Researcher: What surface of the target, an ATP-binding protein, does this 79-residue minibinder cover?

Modeller: An exposed strand edge and the helix beside it. Binder strand 3 pairs with that edge, while strands 4 and 5 meet the helix. All structures and binding changes here are computed, with no measurement to confirm them.

Researcher: The target sequence is MRLFDGPLDLSWRHCATTSDFLADLFALRFQSSRNDYMEVRHSIGYLVNELIENAVKFRAPGEIVIEASMDSECFKLKVSNDVDGENASEFQSLLADITVGDPKDLLIQRIEANAANPDMTGSGLGLLTLMSDYGARLAWIFSPADESDRICLETYASIPISQTHN

The starting binder is LNFGGLLEIDIDVKNDTYTAKLKFKNGAYDDIALKPDPDDPNVHYLYILMAGETKYHKFRLNLDFDDKGILTKIEIEEL

Predicted starting complex, target first:
């Protein structure tokens, strides 16, 4: 059976190409050091991909806005998208579960819980990995959008960037 | 850069800070990539394939670095 397509079926490829682009762009700061270049590219690529996947997953109509910056100390990312009220409530419940303690402990607990439950969900593992393994600081703001039943979600992230000292 | 209101890209370097802003509707483009020039490390190419098109939009990025290796300027030229 040949299925069509639509732009919706391309959402996941869209995430990967966008995250690779931003990772390549910001890794240019370390163009003269291949090890630093590759480390930064991986960290930024992972962060951007996780946050864009969350934005696409909610399927709300509207624009996605990605704002990224990097200075000598950190990389910062802000992703803005609309979500419907049901998805917003579901996401807020997840955030409550993954922000109530040490991210490293929560990551281990959630991996163990998923392994013990055949109806596993991978929800939150990426966000916990960011906080536990990449040193990410994450924040979320939910505010009313223009249309009723719609929420504007702003996701903020920062990760520290190692500097080559000379 | 603006592609018919479907995708907006703004890239800027100011002082020691790199910034990029992308604004788009889901599904507006199929591919976006940055590739180095094999012979000149100060030149990169930006390729964008918009949804429904068969040809890439291509741009040259000209990069200026100071003597510390910090990016100080990006100039973008459509090809």
């Amino acid at each position: 059976m040949r299925l069509f397509d639509g732009p919706l079926d391309l959402s996941w490829r869209h995430c990967a190409t966008t995250s690779d682009f931003l990772a390549d762009l910001f890794a240019l700061r370390f163009q003269s050091s291949r090890n630093d270049y590759m480390e930064v590219r991986h960290s930024i690529g992972y962060l951007v991909n996780e946050l864009i996947e969350n934005a696409v997953k909610f399927r709300a109509p509207g624009e996605i806005v990605i704002e990224a910056s990097m200075d000598s100390e950190c990389f910062k990312l802000k992703v803005s998208n609309d979500v419907d009220g049901e998805n917003a409530s579901e996401f807020q419940s997840l955030l409550a579960d993954i922000t109530v303690g040490d991210p490293k402990d929560l990551l281990i607990q959630r991996i163990e819980a998923n392994a013990a439950n055949p109806d596993m969900t991978g929800s939150g593992l990426g966000l916990l990995t960011l906080m536990s393994d990449y040193g990410a600081r994450l924040a979320w703001i939910f505010s009313p959008a223009d249309e009723s039943d719609r929420i504007c979600l702003e996701t903020y992230a920062s990760i520290p960037i190692s500097q080559t000292h000379n | 850069l603006n592609f018919g209101g479907l995708l907006e890209i703004d890239i800027d370097v100011k002082n020691d800070t790199y910034t990029a802003k992308l604004k788009f509707k889901n599904g507006a483009y199929d591919d976006i990539a940055l590739k180095p020039d094999p012979d000149d490390p100060n030149v990169h190419y930006l390729y964008i394939l918009m949804a429904g098109e068969t040809k890439y939009h291509k741009f040259r990025l000209n990069l200026d670095f100071d003597d510390k290796g910090i990016l100080t300027k990006i100039e973008i030229e459509e090809l």

Each step modifies the incumbent, the best design so far. What about L46M, where a strand 5 leucine touches the target's F21?

Modeller: It is predicted to boost binding and becomes the incumbent. Methionine keeps that contact, and binder L34 gains one with target L28. The flexible side chain may fit the helix better.

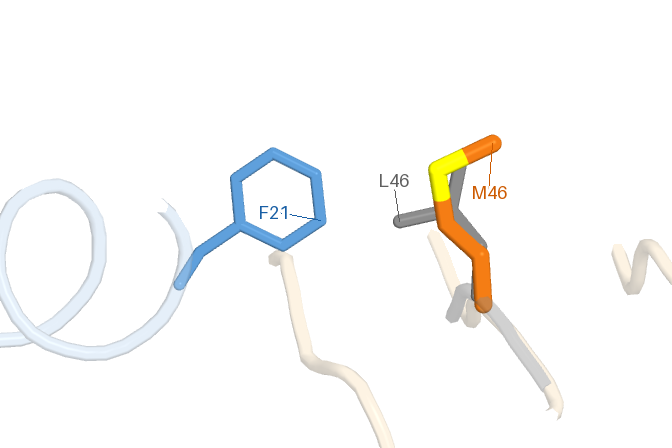
L46M beside target F21, with the old side chain gray, the new orange and the target blue. These views use one predicted model apiece and draw its polar contacts as dashes; the text goes by what most predictions agree on, which may be fewer bonds.

Researcher: Next is Y18L, on strand 3. The tyrosine touches target L25 and F26, hydrogen-bonds to L25's backbone and pairs with M70.

Modeller: A large predicted loss, with no reliable placement of the binder. Leucine cannot make that side-chain hydrogen bond, though the cause is uncertain.

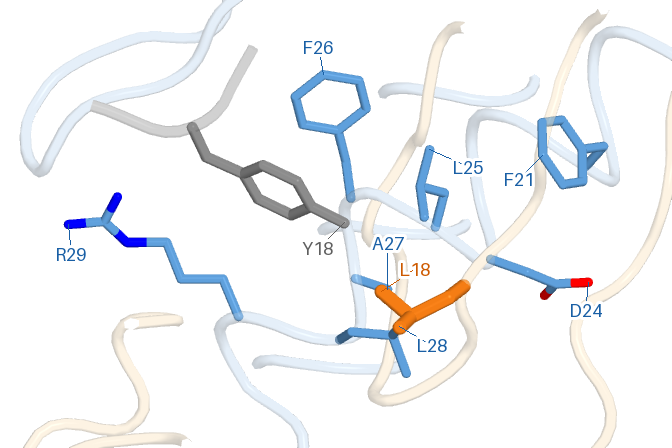
Y18L overlaid on the incumbent's pose, near target L25, F26 and R29.

Researcher: And Y18L with the loop changes N26P and T54K? N26 rests against target R59, and T54 has no consistent contact.

Modeller: A predicted gain, so all three carry forward. L18 touches target L25, F26 and R29 and keeps the M70 pairing. P26 reaches R59 and I64, while K54 makes no lasting contact. Proline may stiffen its loop, but neither companion is isolated, so all we learn is that leucine's effect depends on context.

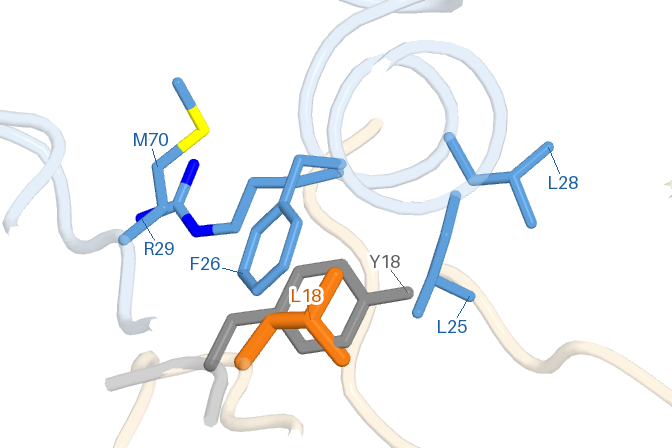
Y18L among target L25, F26, R29 and M70.

Researcher: What about L18V, F24R and D31V? L18 has those contacts, F24 touches target H14, I64 and I66, and D31 on strand 4 hydrogen-bonds to target T17.

Modeller: Together they are predicted to diminish binding. Backbone pairing survives, but V18's side chain touches only F26, R24's only I64, and V31 merely grazes T17. Thinner nonpolar coverage and the missing hydrogen bond may both contribute.

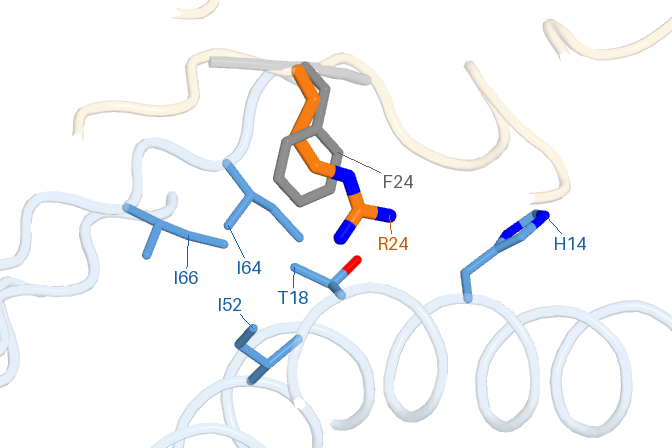
F24R near target H14, I64 and I66.

Researcher: Now I11L, D16E and L34Y. On strand 2, I11 touches target L25. Loop residue D16 salt-bridges to target R29, and L34 on strand 4 covers target F21, D24, L25 and L28.

Modeller: The prediction is a loss. L11 loses its contact, E16 keeps a backbone hydrogen bond to R29 without the salt bridge, and Y34 misses L28, as does binder L63. Similar chemistry apparently cannot replace the right shape, though the blame cannot be divided.

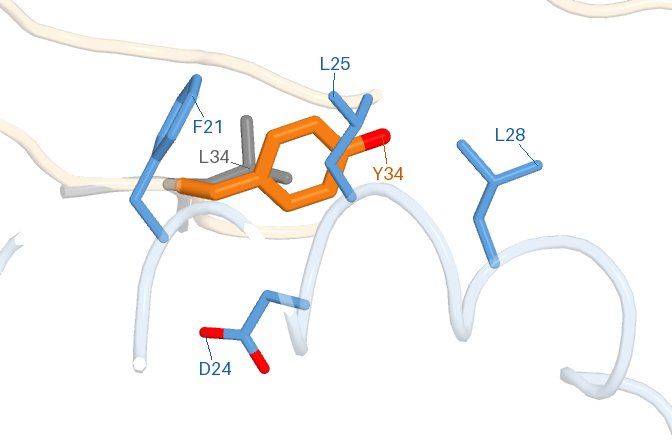
L34Y against target F21, D24, L25 and L28.

Researcher: How do T19S, F24A and P26S fare? T19 touches target S69, F24 sits against H14, I64 and I66, and P26 against R59 and I64.

Modeller: They are predicted to diminish binding sharply, and the binder's position becomes uncertain. All three shrink a side chain, plausibly removing support for the paired strand.

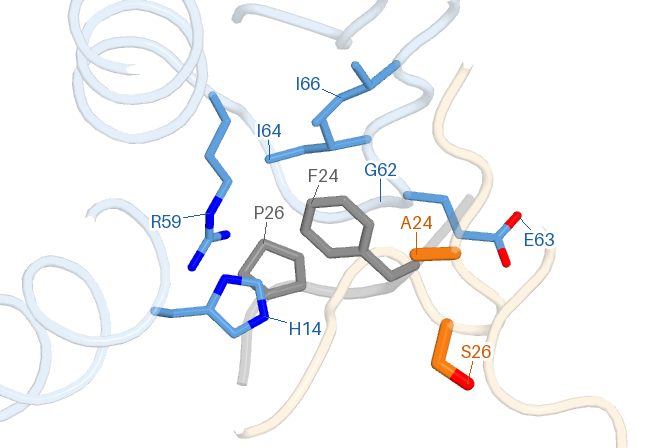
P26S and F24A overlaid on the incumbent's pose, near target H14, R59, I64 and I66.

Researcher: Take P26A, D31E and E53S. P26 contacts target R59 and I64, D31 bonds to target T17, and E53 is in a loop without a regular partner.

Modeller: A large predicted loss, with no trustworthy bound arrangement. A looser loop or an overlong acid could be responsible, but neither is isolated.

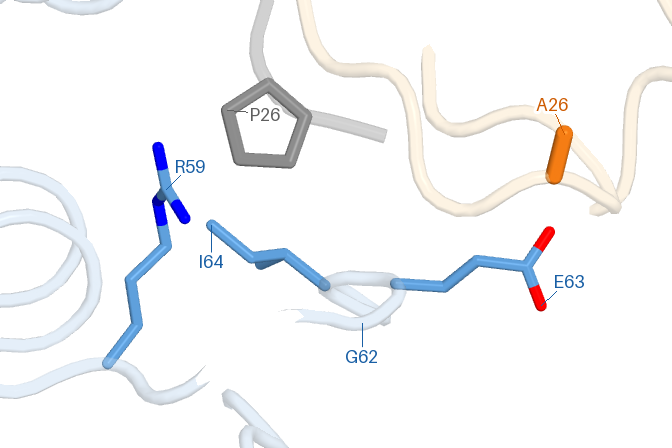
P26A overlaid on the incumbent's pose, near target R59 and I64.

Researcher: And L22E alone? Binder L22, on strand 3, pairs through its backbone with target I66.

Modeller: It is predicted to diminish binding, although the pairing remains and binder Y29 gains a hydrogen bond to target H14. The contacts don't explain this. A charge may be costly beside such nonpolar residues.

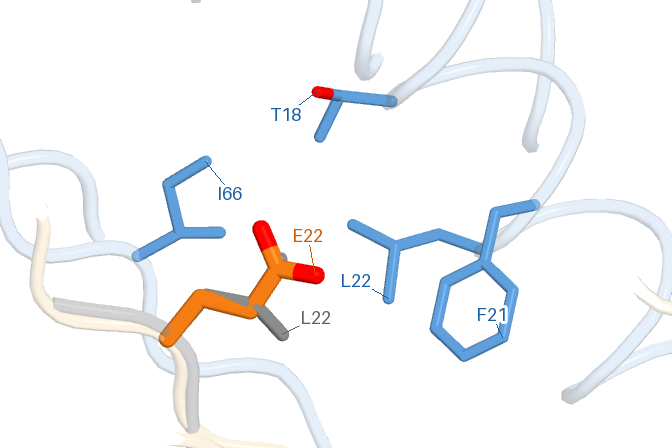
L22E near target T18, F21, L22 and I66.

Researcher: What about I32L, on strand 4? The isoleucine touches target T17 and F21, with a backbone hydrogen bond to T17.

Modeller: Predicted binding is about level, so the incumbent stays. Leucine keeps only F21. Binder D31 loses its bond to T17 and K21 its contact with target V65, while binder G69 gains a backbone hydrogen bond to target S32, which may compensate.

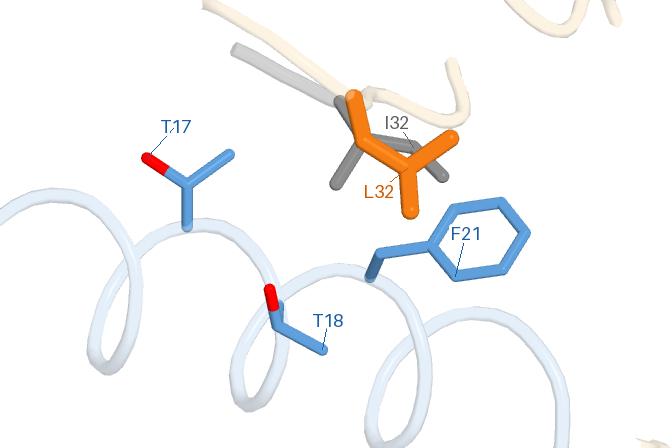
I32L beside target T17, T18 and F21.

Researcher: Next come L18W, L22A and P41I. L18 touches target L25, F26 and R29, L22 pairs with I66, and loop residue P41 brushes Q31.

Modeller: A steep predicted loss, without a dependable model of the complex. Tryptophan might crowd its site and alanine might leave a cavity, but their effects cannot be separated.

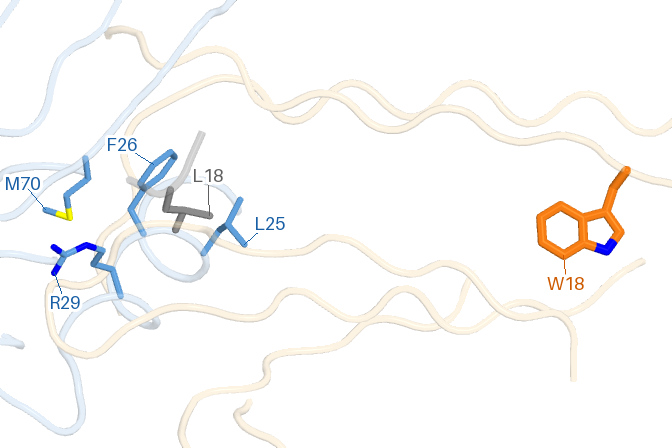
L18W overlaid on the incumbent's pose, near target L25, F26, R29 and M70.

Researcher: What does K21R do? This strand 3 lysine lies across target V65 and E67.

Modeller: It is predicted to diminish binding greatly, leaving the binder's placement in doubt. The charge is unchanged and the contacts offer no explanation, though arginine's broader tip may fit poorly.

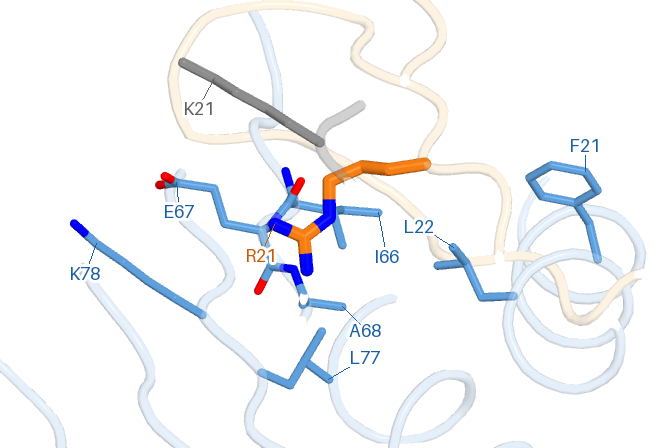
K21R overlaid on the incumbent's pose, near target I66, E67 and A68.

Researcher: Consider L22R, I32Q and L71F. L22 pairs with target I66, I32 meets T17 and F21, and L71, in a loop, touches L28 and R29.

Modeller: A large predicted loss, and the binder shifts. R22 loses the pairing, Q32 keeps only F21, and F71 has no stable contact. Binder I11, T19 and K21 also lose contacts, though I9 reaches target F21. Charge at 22 may again be unwelcome, but it is one change among three.

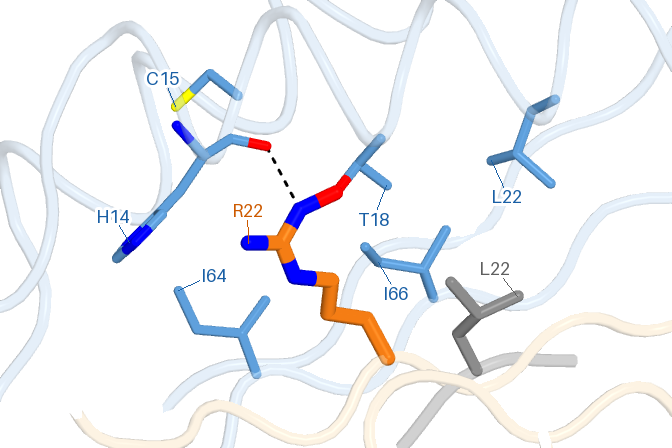
L22R near target H14, T18, I64 and I66.

Researcher: And F65W, on strand 6, where phenylalanine only skims target L28 and Q31?

Modeller: Predicted binding is essentially unchanged, and the incumbent stands. Tryptophan rests against target R29 and Q31. These polar neighbours probably offer little reward for a larger ring.

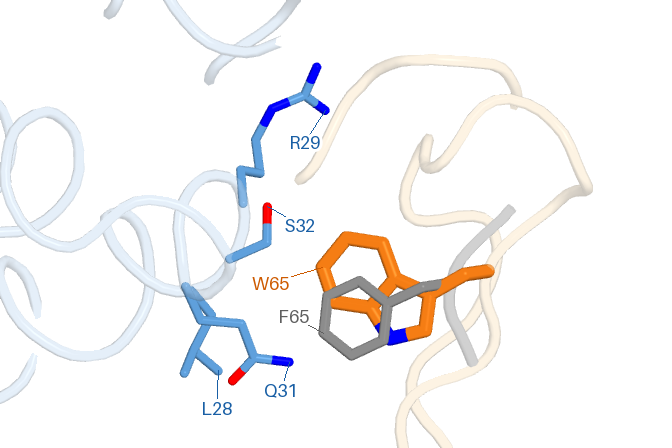
F65W near target L28, R29, Q31 and S32.

Researcher: What about L34D? That leucine covers target F21, D24, L25 and L28.

Modeller: This change alone brings a large predicted loss, with no convincing docked position. Aspartate would put a charge on a nonpolar patch and beside the target's acidic D24, both probably unfavorable.

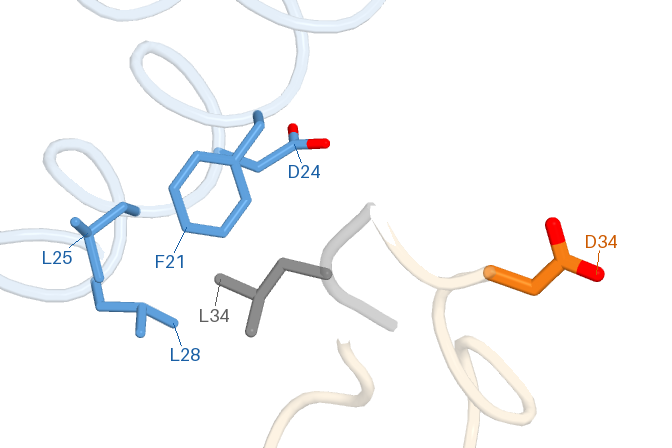
L34D overlaid on the incumbent's pose, near target F21, D24, L25 and L28.

Researcher: Now L18A, T19S and F24M. L18 touches target L25, F26 and R29, T19 meets S69, and F24 contacts H14, I64 and I66.

Modeller: The set is predicted to diminish binding. Backbone pairing and the S69 contact persist, but A18 loses L25 and R29, M24 loses H14, and binder P26 leaves I64. Reduced coverage is the likely cost.

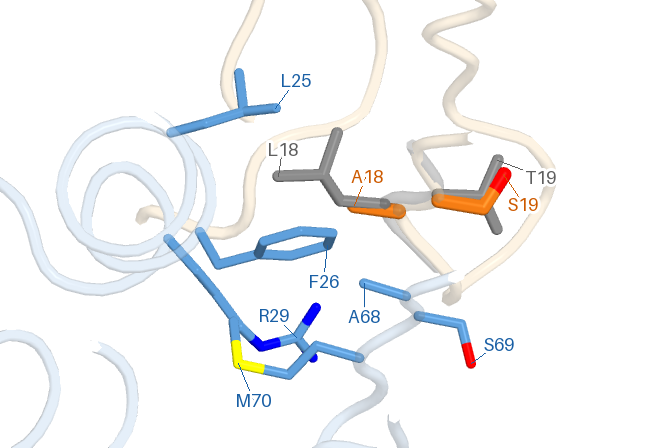
L18A and T19S near target L25, F26, R29 and S69.

Researcher: And T17I? Binder T17, on strand 3, lightly contacts target S69, M70 and D71.

Modeller: A large predicted loss, with the bound position unresolved. Such faint contacts don't account for it. The hydroxyl may suit these partly polar surroundings or support the binder's fold.

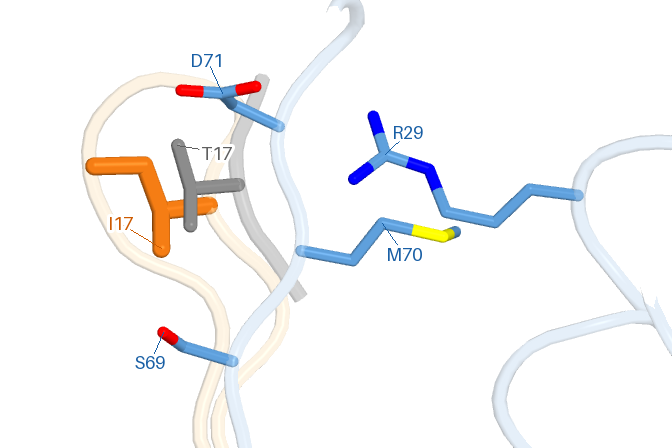
T17I overlaid on the incumbent's pose, near target S69, M70 and D71.

Researcher: Which design is best overall?

Modeller: The one from step 3, carrying L46M, Y18L, N26P and T54K. It shows a large predicted gain over the start and a confidently modelled interface. Its sequence is LNFGGLLEIDIDVKNDTLTAKLKFKPGAYDDIALKPDPDDPNVHYMYILMAGEKKYHKFRLNLDFDDKGILTKIEIEEL

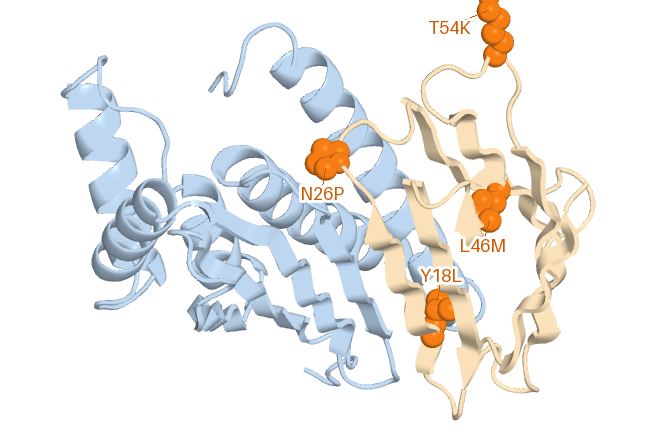
The final complex, with the target pale blue, the binder pale orange and changed side chains as orange spheres.

Researcher: What does this target want from a binder?

Modeller: The predictions favor backbone pairing of binder positions 18, 20, 22 and 24 with target M70, A68, I66 and I64. They favor nonpolar side chains there, with leucine at 22, phenylalanine at 24, and leucine at 18 when accompanied by P26 and K54. Binder L34, M46 and isoleucine or leucine at 32 cover the target's F21, with I11 on L25 and L71 on L28.

Around these, the favored design pairs binder D16 with target R29, K23 with E63 and D31 with T17, although that last bond can be lost at little predicted cost. The predictions also favor keeping binder T17 and K21, and disfavor acids at 22 and 34. Shrinking 18 or 24 and replacing P26 look risky too, though that evidence comes only from combined changes.